A nanobody against a DUF302 domain-containing protein

A cysteine lies on one of the strands that form this site on a DUF302 domain-containing protein, in a patch shared with a leucine, a glycine and a proline. Next to it runs a helix bearing both charged and greasy side chains.

Target sequence: MSYYFTKTIEANFEDAIEKVTQALKSEGFGVLTEIDVKETLKKKLDVDFKKYKILGACNPPYAYKALQAEDKIGTMLPCNVIVIEQEENKIEVAAVDPVASMQAIKNESLSPIAGEIQAKLRKVIDSL

Starting nanobody: QVQLVESGGGSVQAGGSLRLSCVASGDTFYIQSMGWFRQAPGKEREGVAALKKLSGSTYYADSVKGRFTVSLDNAKNTVYLQMNSLKPEDTALYYCAANTVYSFNILKPSKYDYWGQGTQVTVSA

The predicted pose of the binder on its target:
Amino acid sequence: MSYYFTKTIEANFEDAIEKVTQALKSEGFGVLTEIDVKETLKKKLDVDFKKYKILGACNPPYAYKALQAEDKIGTMLPCNVIVIEQEENKIEVAAVDPVASMQAIKNESLSPIAGEIQAKLRKVIDSL
Amino acid sequence: QVQLVESGGGSVQAGGSLRLSCVASGDTFYIQSMGWFRQAPGKEREGVAALKKLSGSTYYADSVKGRFTVSLDNAKNTVYLQMNSLKPEDTALYYCAANTVYSFNILKPSKYDYWGQGTQVTVSA
């Protein structure tokens, strides 16, 4: 069982990030956090790594409902979307599957929330 | 929807200073960057200074580096432009802009979704 949705697109890295963040916005997600993994690894370990960005995406109405239902759900928020340059002009974009990631949480009131976010993130990836 | 309101424009002699303010309101959650742009009569709108909201990184046009400083007060959703050592060529209508899609080139006007009405800066010789 996969814990993510993914699609590989023909684009440069920067354009792929712009495209995915536009798709996220169209489904109500804003980007709250970012990690430039290549830059971080170069700075911390002096190693060269491929272009890899982690974006923390949040849909506020759904995040609020989730936090009301399960206050420790914040350990699994925001929803991460990653952008990876696998080869020149070959960019893989992946989003977490929140239904898979929340399997450890025994709280039935989360099921419809996770399902709706799952559908939105699948749609984001499919639209790329 | 995002609304942007500029203030702080005016007339000043060369060598003087002005501080522009831009208050963002409405659906500001989605803002990724904010910036200042300017347009002189008969010229194209050009980027002046901008910053990325998440990282705090700032970007400046070469013509203003060392003279202008952009900053953000997140609590007030307000971006500022401190303009020092003003020159007559800085005379322009100054616009605040916000962009809601993550972008790498944030000094390009085409990357911005929302615009203020502008505030006039006039620098006399």

Residues are numbered sequentially along each chain, not by an antibody scheme. All structures and outcomes here were computed, with each edit's effect inferred from the modelled interface and never measured.

In the starting model, the binder's CDR1 covered the cysteine patch and the loop at target G28, CDR2 lay along the strand from target V31 to T33, and CDR3 followed the helix from target E14 to K25. Each variant was built on the current lead, initially the starting nanobody, and compared with it.

Should the binder carry T100H, in CDR3, its affinity was predicted to hold steady. The threonine had rested against target K25 and hydrogen-bonded to it, whereas histidine kept only the contact. Binder F29 also lost target G30, and binder Y102 lost its backbone hydrogen bond to target T21. These losses apparently cost little, and the current lead stayed.

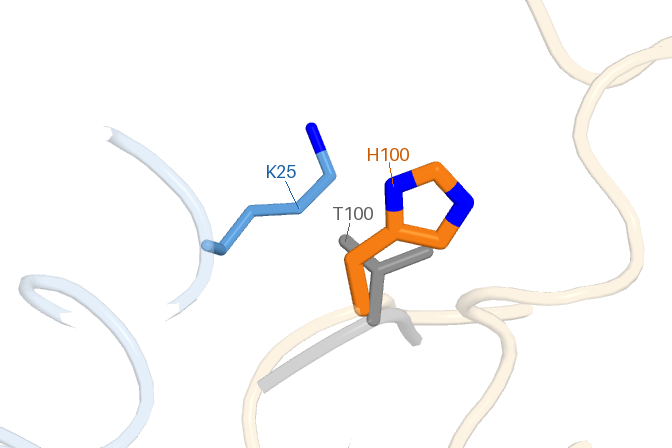
T100H beside target K25, with the old side chain in gray, the new one in orange and target residues in blue. Dashes in these pictures mark polar contacts in a single prediction; only those that persist from model to model count as bonds in the text.

Following S55T, in CDR2, the binder was expected to bind about as tightly as the current lead. Serine had only grazed target E34, and threonine, with its extra methyl group, settled against it. The backbone hydrogen bond from binder Y102 to target T21 disappeared. The edit was not kept.

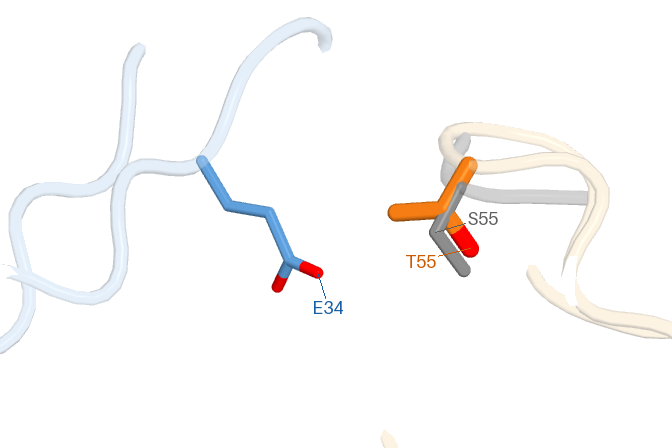
S55T with target E34.

Predicted affinity decreased with L54M, also in CDR2. Leucine had lain across target V31, L32 and T33, but with methionine the binder could not be placed reliably. A longer, more flexible chain may have fitted this strand poorly, though no new contacts were available to confirm that.

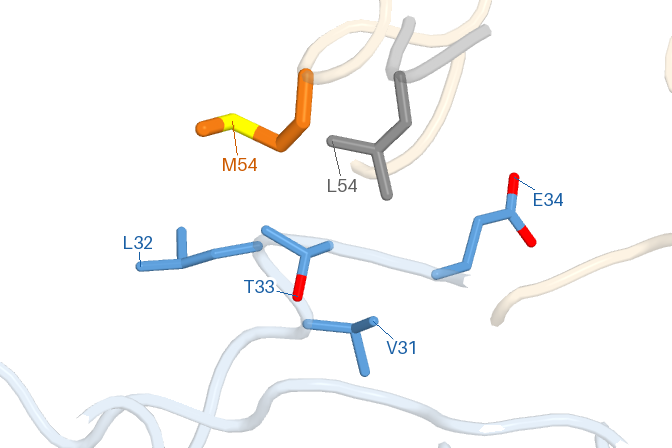
L54M with target V31, L32, T33 and E34.

The variant combining F29L in CDR1 with Y114D in CDR3 was classed as affinity-reducing in the prediction. Binder F29 had covered target G30, L32, C58 and P60, while Y114 had just brushed target K25. The variant gave no trustworthy complex. Shrinking the ring on a hydrophobic patch was a plausible cause, but the edits could not be separated.

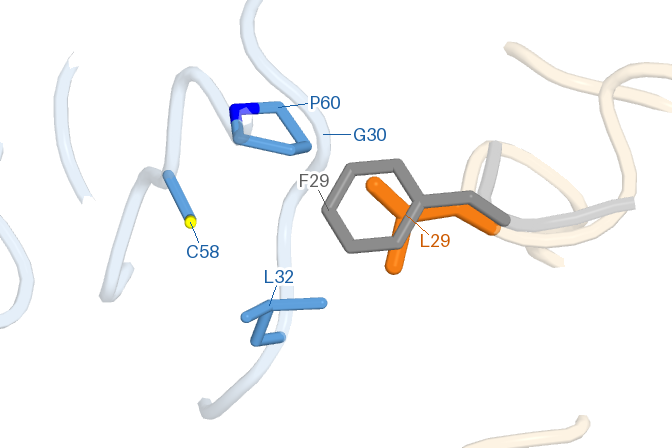
F29L with target G30, L32, C58 and P60.

With F104R in CDR3, the binder's affinity was expected to fall. Phenylalanine had leaned on target E14 and I17 in the helix, and the arginine variant had no dependable binding position. A nearby glutamate might seem to invite a positive charge, but nonpolar cover for I17 probably mattered more.

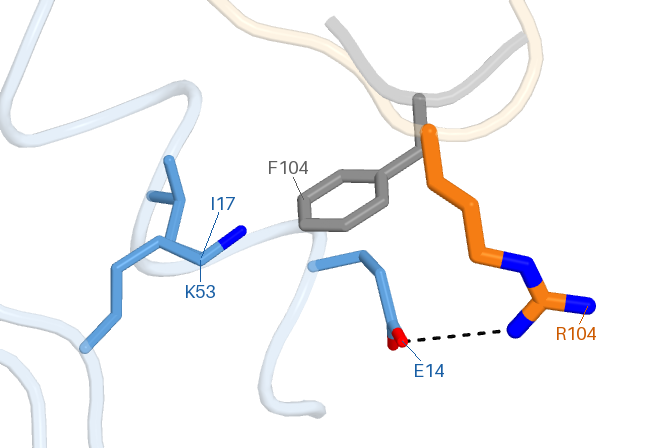
F104R with target E14, I17 and K53.

Following S55T in CDR2 together with Y102I in CDR3, the binder was predicted to bind more tightly. Tyrosine had contacted target I17, T21 and E34, with a hydrogen bond to K53 and a backbone one to T21. Isoleucine gave up those bonds, kept I17 and E34, and reached target V31. Binder T55 only skimmed E34, and binder L54 lost target T33.

Since S55T alone had been neutral, Y102I was the likelier source of the gain, perhaps because a compact aliphatic group suited the space between I17 and V31. Both edits were carried forward in the new current lead.

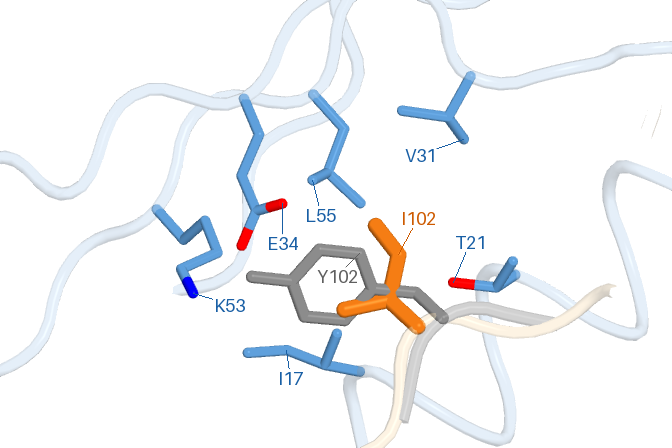
Y102I with target I17, T21, V31, E34, K53 and L55.

Modelled affinity was maintained after Y30F in CDR1. Both rings lay against target K25, G28, F29 and G30, but phenylalanine lacked the tyrosine's hydrogen bond to the G28 backbone. The ring therefore seemed to contribute more than the hydroxyl. The current lead kept its tyrosine.

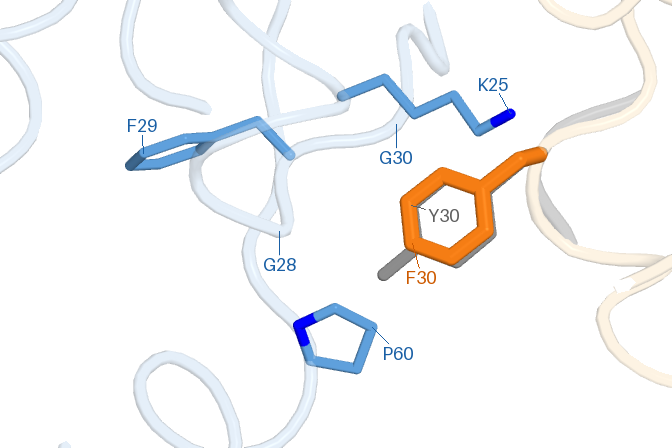
Y30F with target K25, G28, F29, G30 and P60.

Y30W in CDR1 paired with T100R in CDR3 was predicted to be strongly affinity-reducing. Both original residues had contacted target K25, with the tyrosine also covering the adjoining loop, and the modelled placement became unreliable once they were replaced. Tryptophan may have crowded the loop, or arginine may have repelled the lysine, but neither was tested alone.

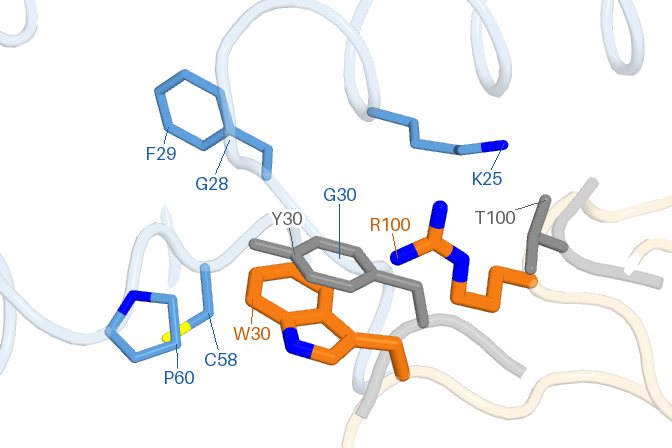
Y30W and T100R with target K25, G28, F29, G30, C58 and P60.

Should the binder carry L54S, its computed affinity would stay about level. Leucine's contacts with target V31 and L32 gave way to serine's with T33 and E34, including a hydrogen bond to E34. Binder T55 also settled against E34, and binder K52 formed a salt bridge to it while approaching the like-charged target K53. These polar interactions may have offset the lost hydrophobic contact, a trade that methionine was ill equipped to make. The edit was not adopted.

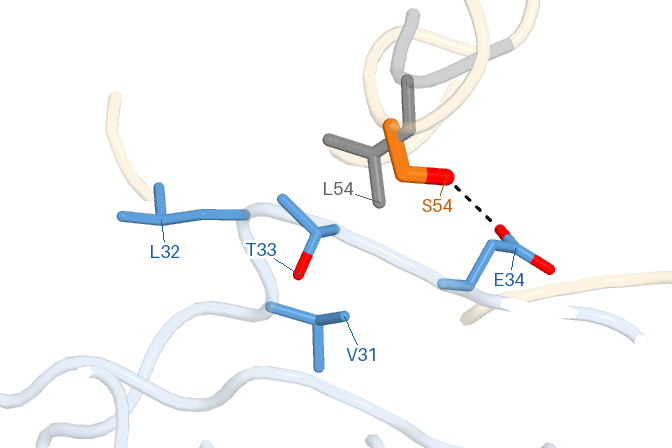
L54S with target V31, L32, T33 and E34.

Following F29N in CDR1 and I102L in CDR3, the binder was expected to bind far less tightly. In the current lead, binder F29 had met target G30, L32 and P60, and binder I102 had met I17, V31 and E34. No credible arrangement emerged for the variant. It placed a polar amide on a greasy patch and moved the branch point of the side chain at 102, and either change could have done the damage.

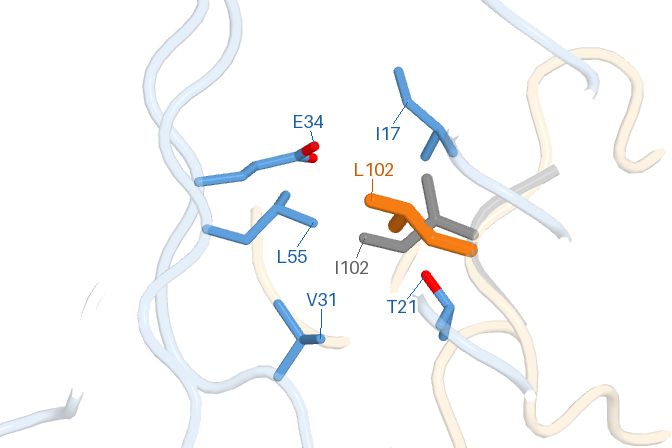
I102L with target I17, T21, V31, E34 and L55.

Predicted affinity for the target increased with K52R in CDR2. Lysine had made no consistent contact, whereas arginine formed a salt bridge with target E34, despite lying near the positive target K53. Its longer reach and broad guanidinium group probably made the glutamate easier to hold. Binder F104 also gained a backbone hydrogen bond to target E18, while binder I102 lost E34. This variant became the current lead.

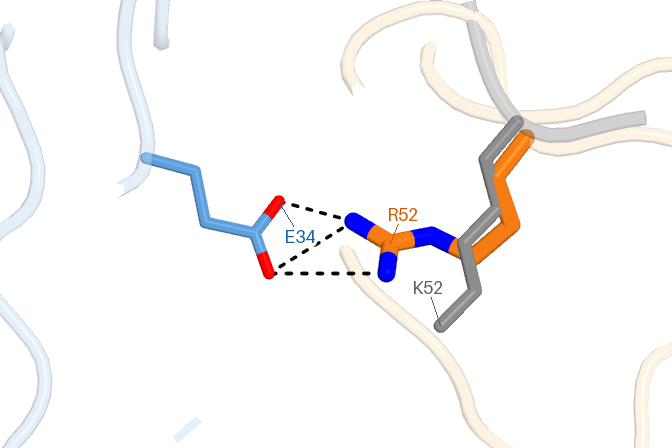
K52R with target E34.

The prediction classed F29A, in CDR1, as affinity-reducing. The phenyl ring had spanned target G30, L32, C58 and P60, and alanine held none of them. Binder F104 lost its backbone bond to target E18, and binder R52 was no longer close to target K53. This single edit suggested that the patch needed a large hydrophobic partner, consistent with the paired variants containing F29L and F29N.

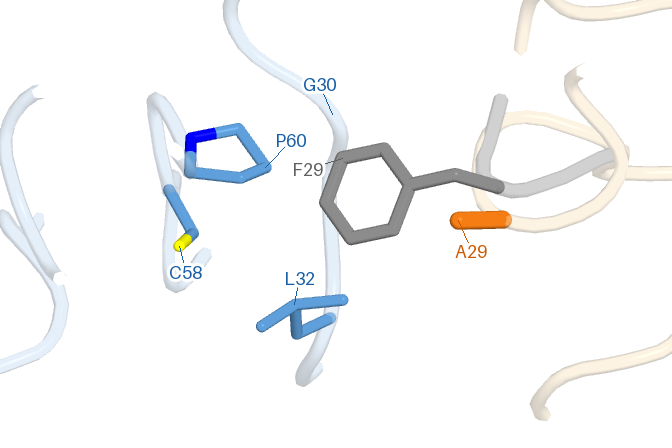
F29A with target G30, L32, C58 and P60.

With I102V in CDR3, affinity was expected to hold steady. Isoleucine had by then been contacting target I17, T21 and V31, and valine kept them all while adding a backbone hydrogen bond to T21. Either beta-branched side chain appeared to fill the space adequately. Isoleucine stayed in the current lead.

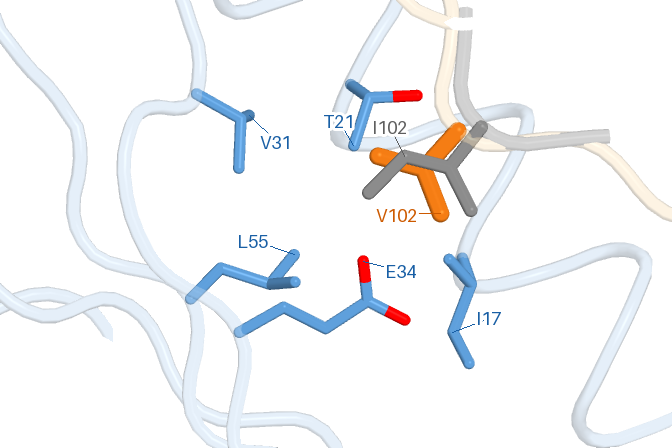
I102V with target I17, T21, V31, E34 and L55.

Following N99L, in CDR3, the binder was modelled as binding more tightly. Neither asparagine nor leucine made a lasting target contact. Binder V101 gained contact with target E18, while binder F104 lost its backbone bond to that residue. The contacts did not explain the gain, although leucine may have helped shape the loop. The edit was carried into the current lead.

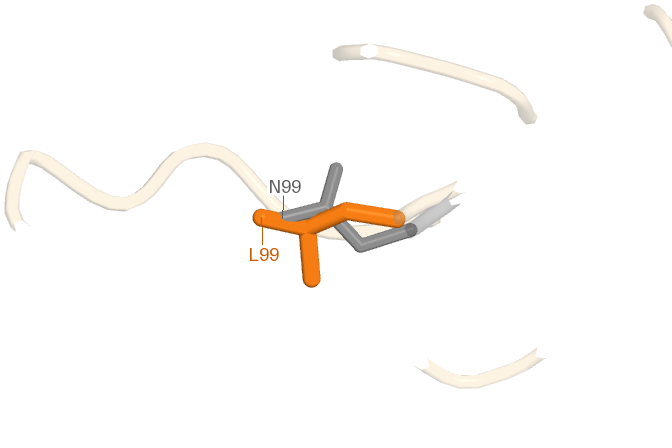
N99L, with no target residue close enough to be drawn.

Computed affinity was essentially unchanged by I106L, further along CDR3. Neither side chain engaged the target consistently, so exchanging one for its isomer presumably left the binding surface much as it was. The edit was left out.

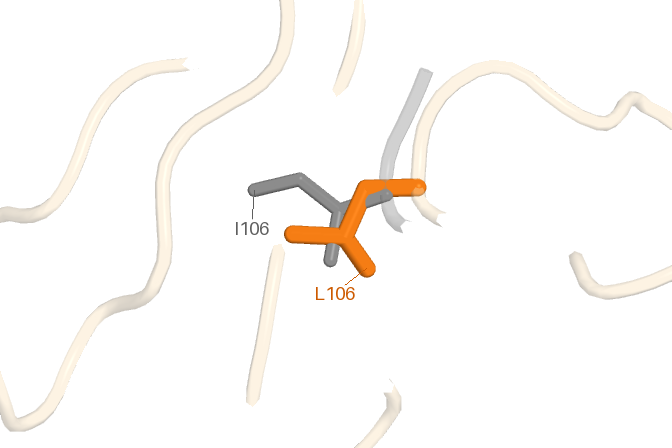
I106L, with no target residue near enough to be shown.

R52H, in CDR2, came out as affinity-reducing in the prediction. Arginine's salt bridge to target E34 vanished, and histidine found no stable partner. Binder S103 gained contact with target E18, evidently without making up the loss. Histidine is shorter and mostly uncharged at neutral pH, which supported the idea that this position needed both reach and charge. Arginine was retained.

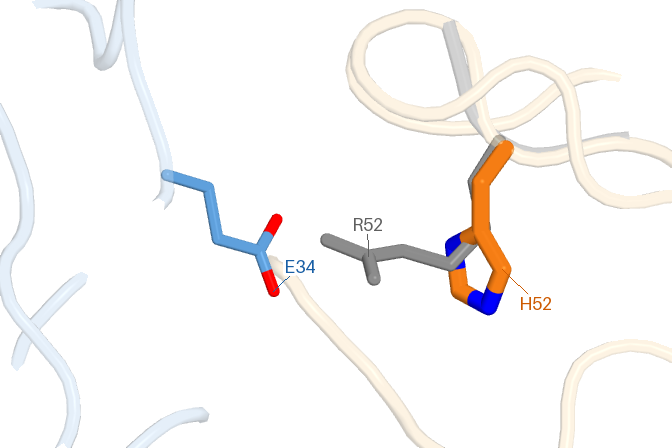
R52H with target E34.

Should the binder carry Y30D, in CDR1, its affinity was predicted to fall. Tyrosine had covered target K25, G28, F29 and G30 and bonded to the G28 backbone, while aspartate made only glancing contact with K25 and G30. Binder L54 regained target T33, and binder V101 lost target E18. Set beside the neutral Y30F, this pointed to the missing ring, for which a negative charge near K25 was no substitute.

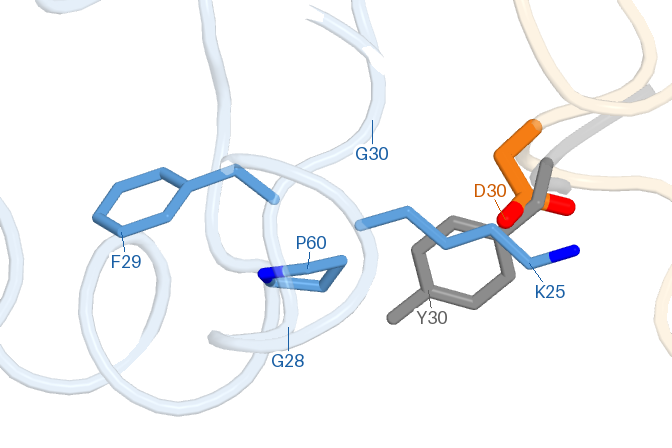
Y30D with target K25, G28, F29, G30 and P60.

The best design overall carried K52R, S55T, N99L and Y102I. Its predicted binding was far better than that of the starting nanobody, and its interface was modelled with confidence.

Final nanobody: QVQLVESGGGSVQAGGSLRLSCVASGDTFYIQSMGWFRQAPGKEREGVAALRKLTGSTYYADSVKGRFTVSLDNAKNTVYLQMNSLKPEDTALYYCAALTVISFNILKPSKYDYWGQGTQVTVSA

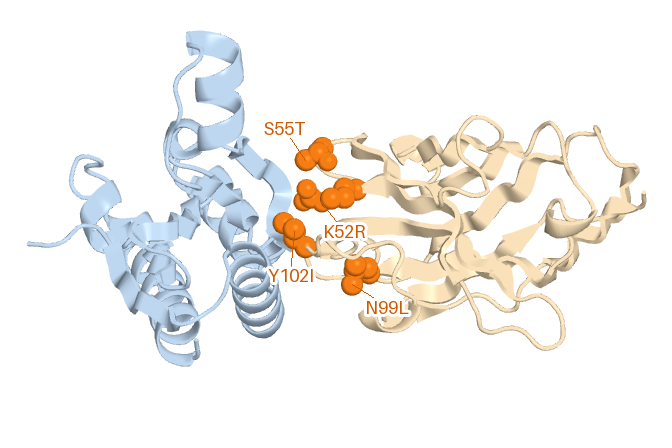
The whole final complex, with the target in pale blue, the binder in pale orange and side chains that differ from the start as orange spheres.

The predictions favored hydrophobic cover at several points on this target. Binder F29 supplied a phenyl ring for the patch around target L32, C58 and P60, and position 30 took tyrosine or phenylalanine against the G28 loop. Along the helix, they favored isoleucine or valine at binder 102, between target I17, T21 and V31, and phenylalanine at 104, against E14 and I17. Leucine at 99 helped without any steady contact of its own.

Among polar interactions, the predictions favored arginine at binder 52 to pair with target E34. The final model also retained hydrogen bonds from binder Q32 to the target V31 backbone, T100 to K25 and S103 to E18, plus a salt bridge from binder K111 to E18. Of these, only the T100 bond was probed, and it appeared dispensable. Positions 55 and 106 tolerated conservative swaps, and 54 accepted leucine or serine.

The predictions argued against replacing the rings at 29, 30 or 104 with small or charged side chains, and against methionine at 54 or histidine at 52. They also disfavored Y30W with T100R and F29N with I102L, though only as pairs.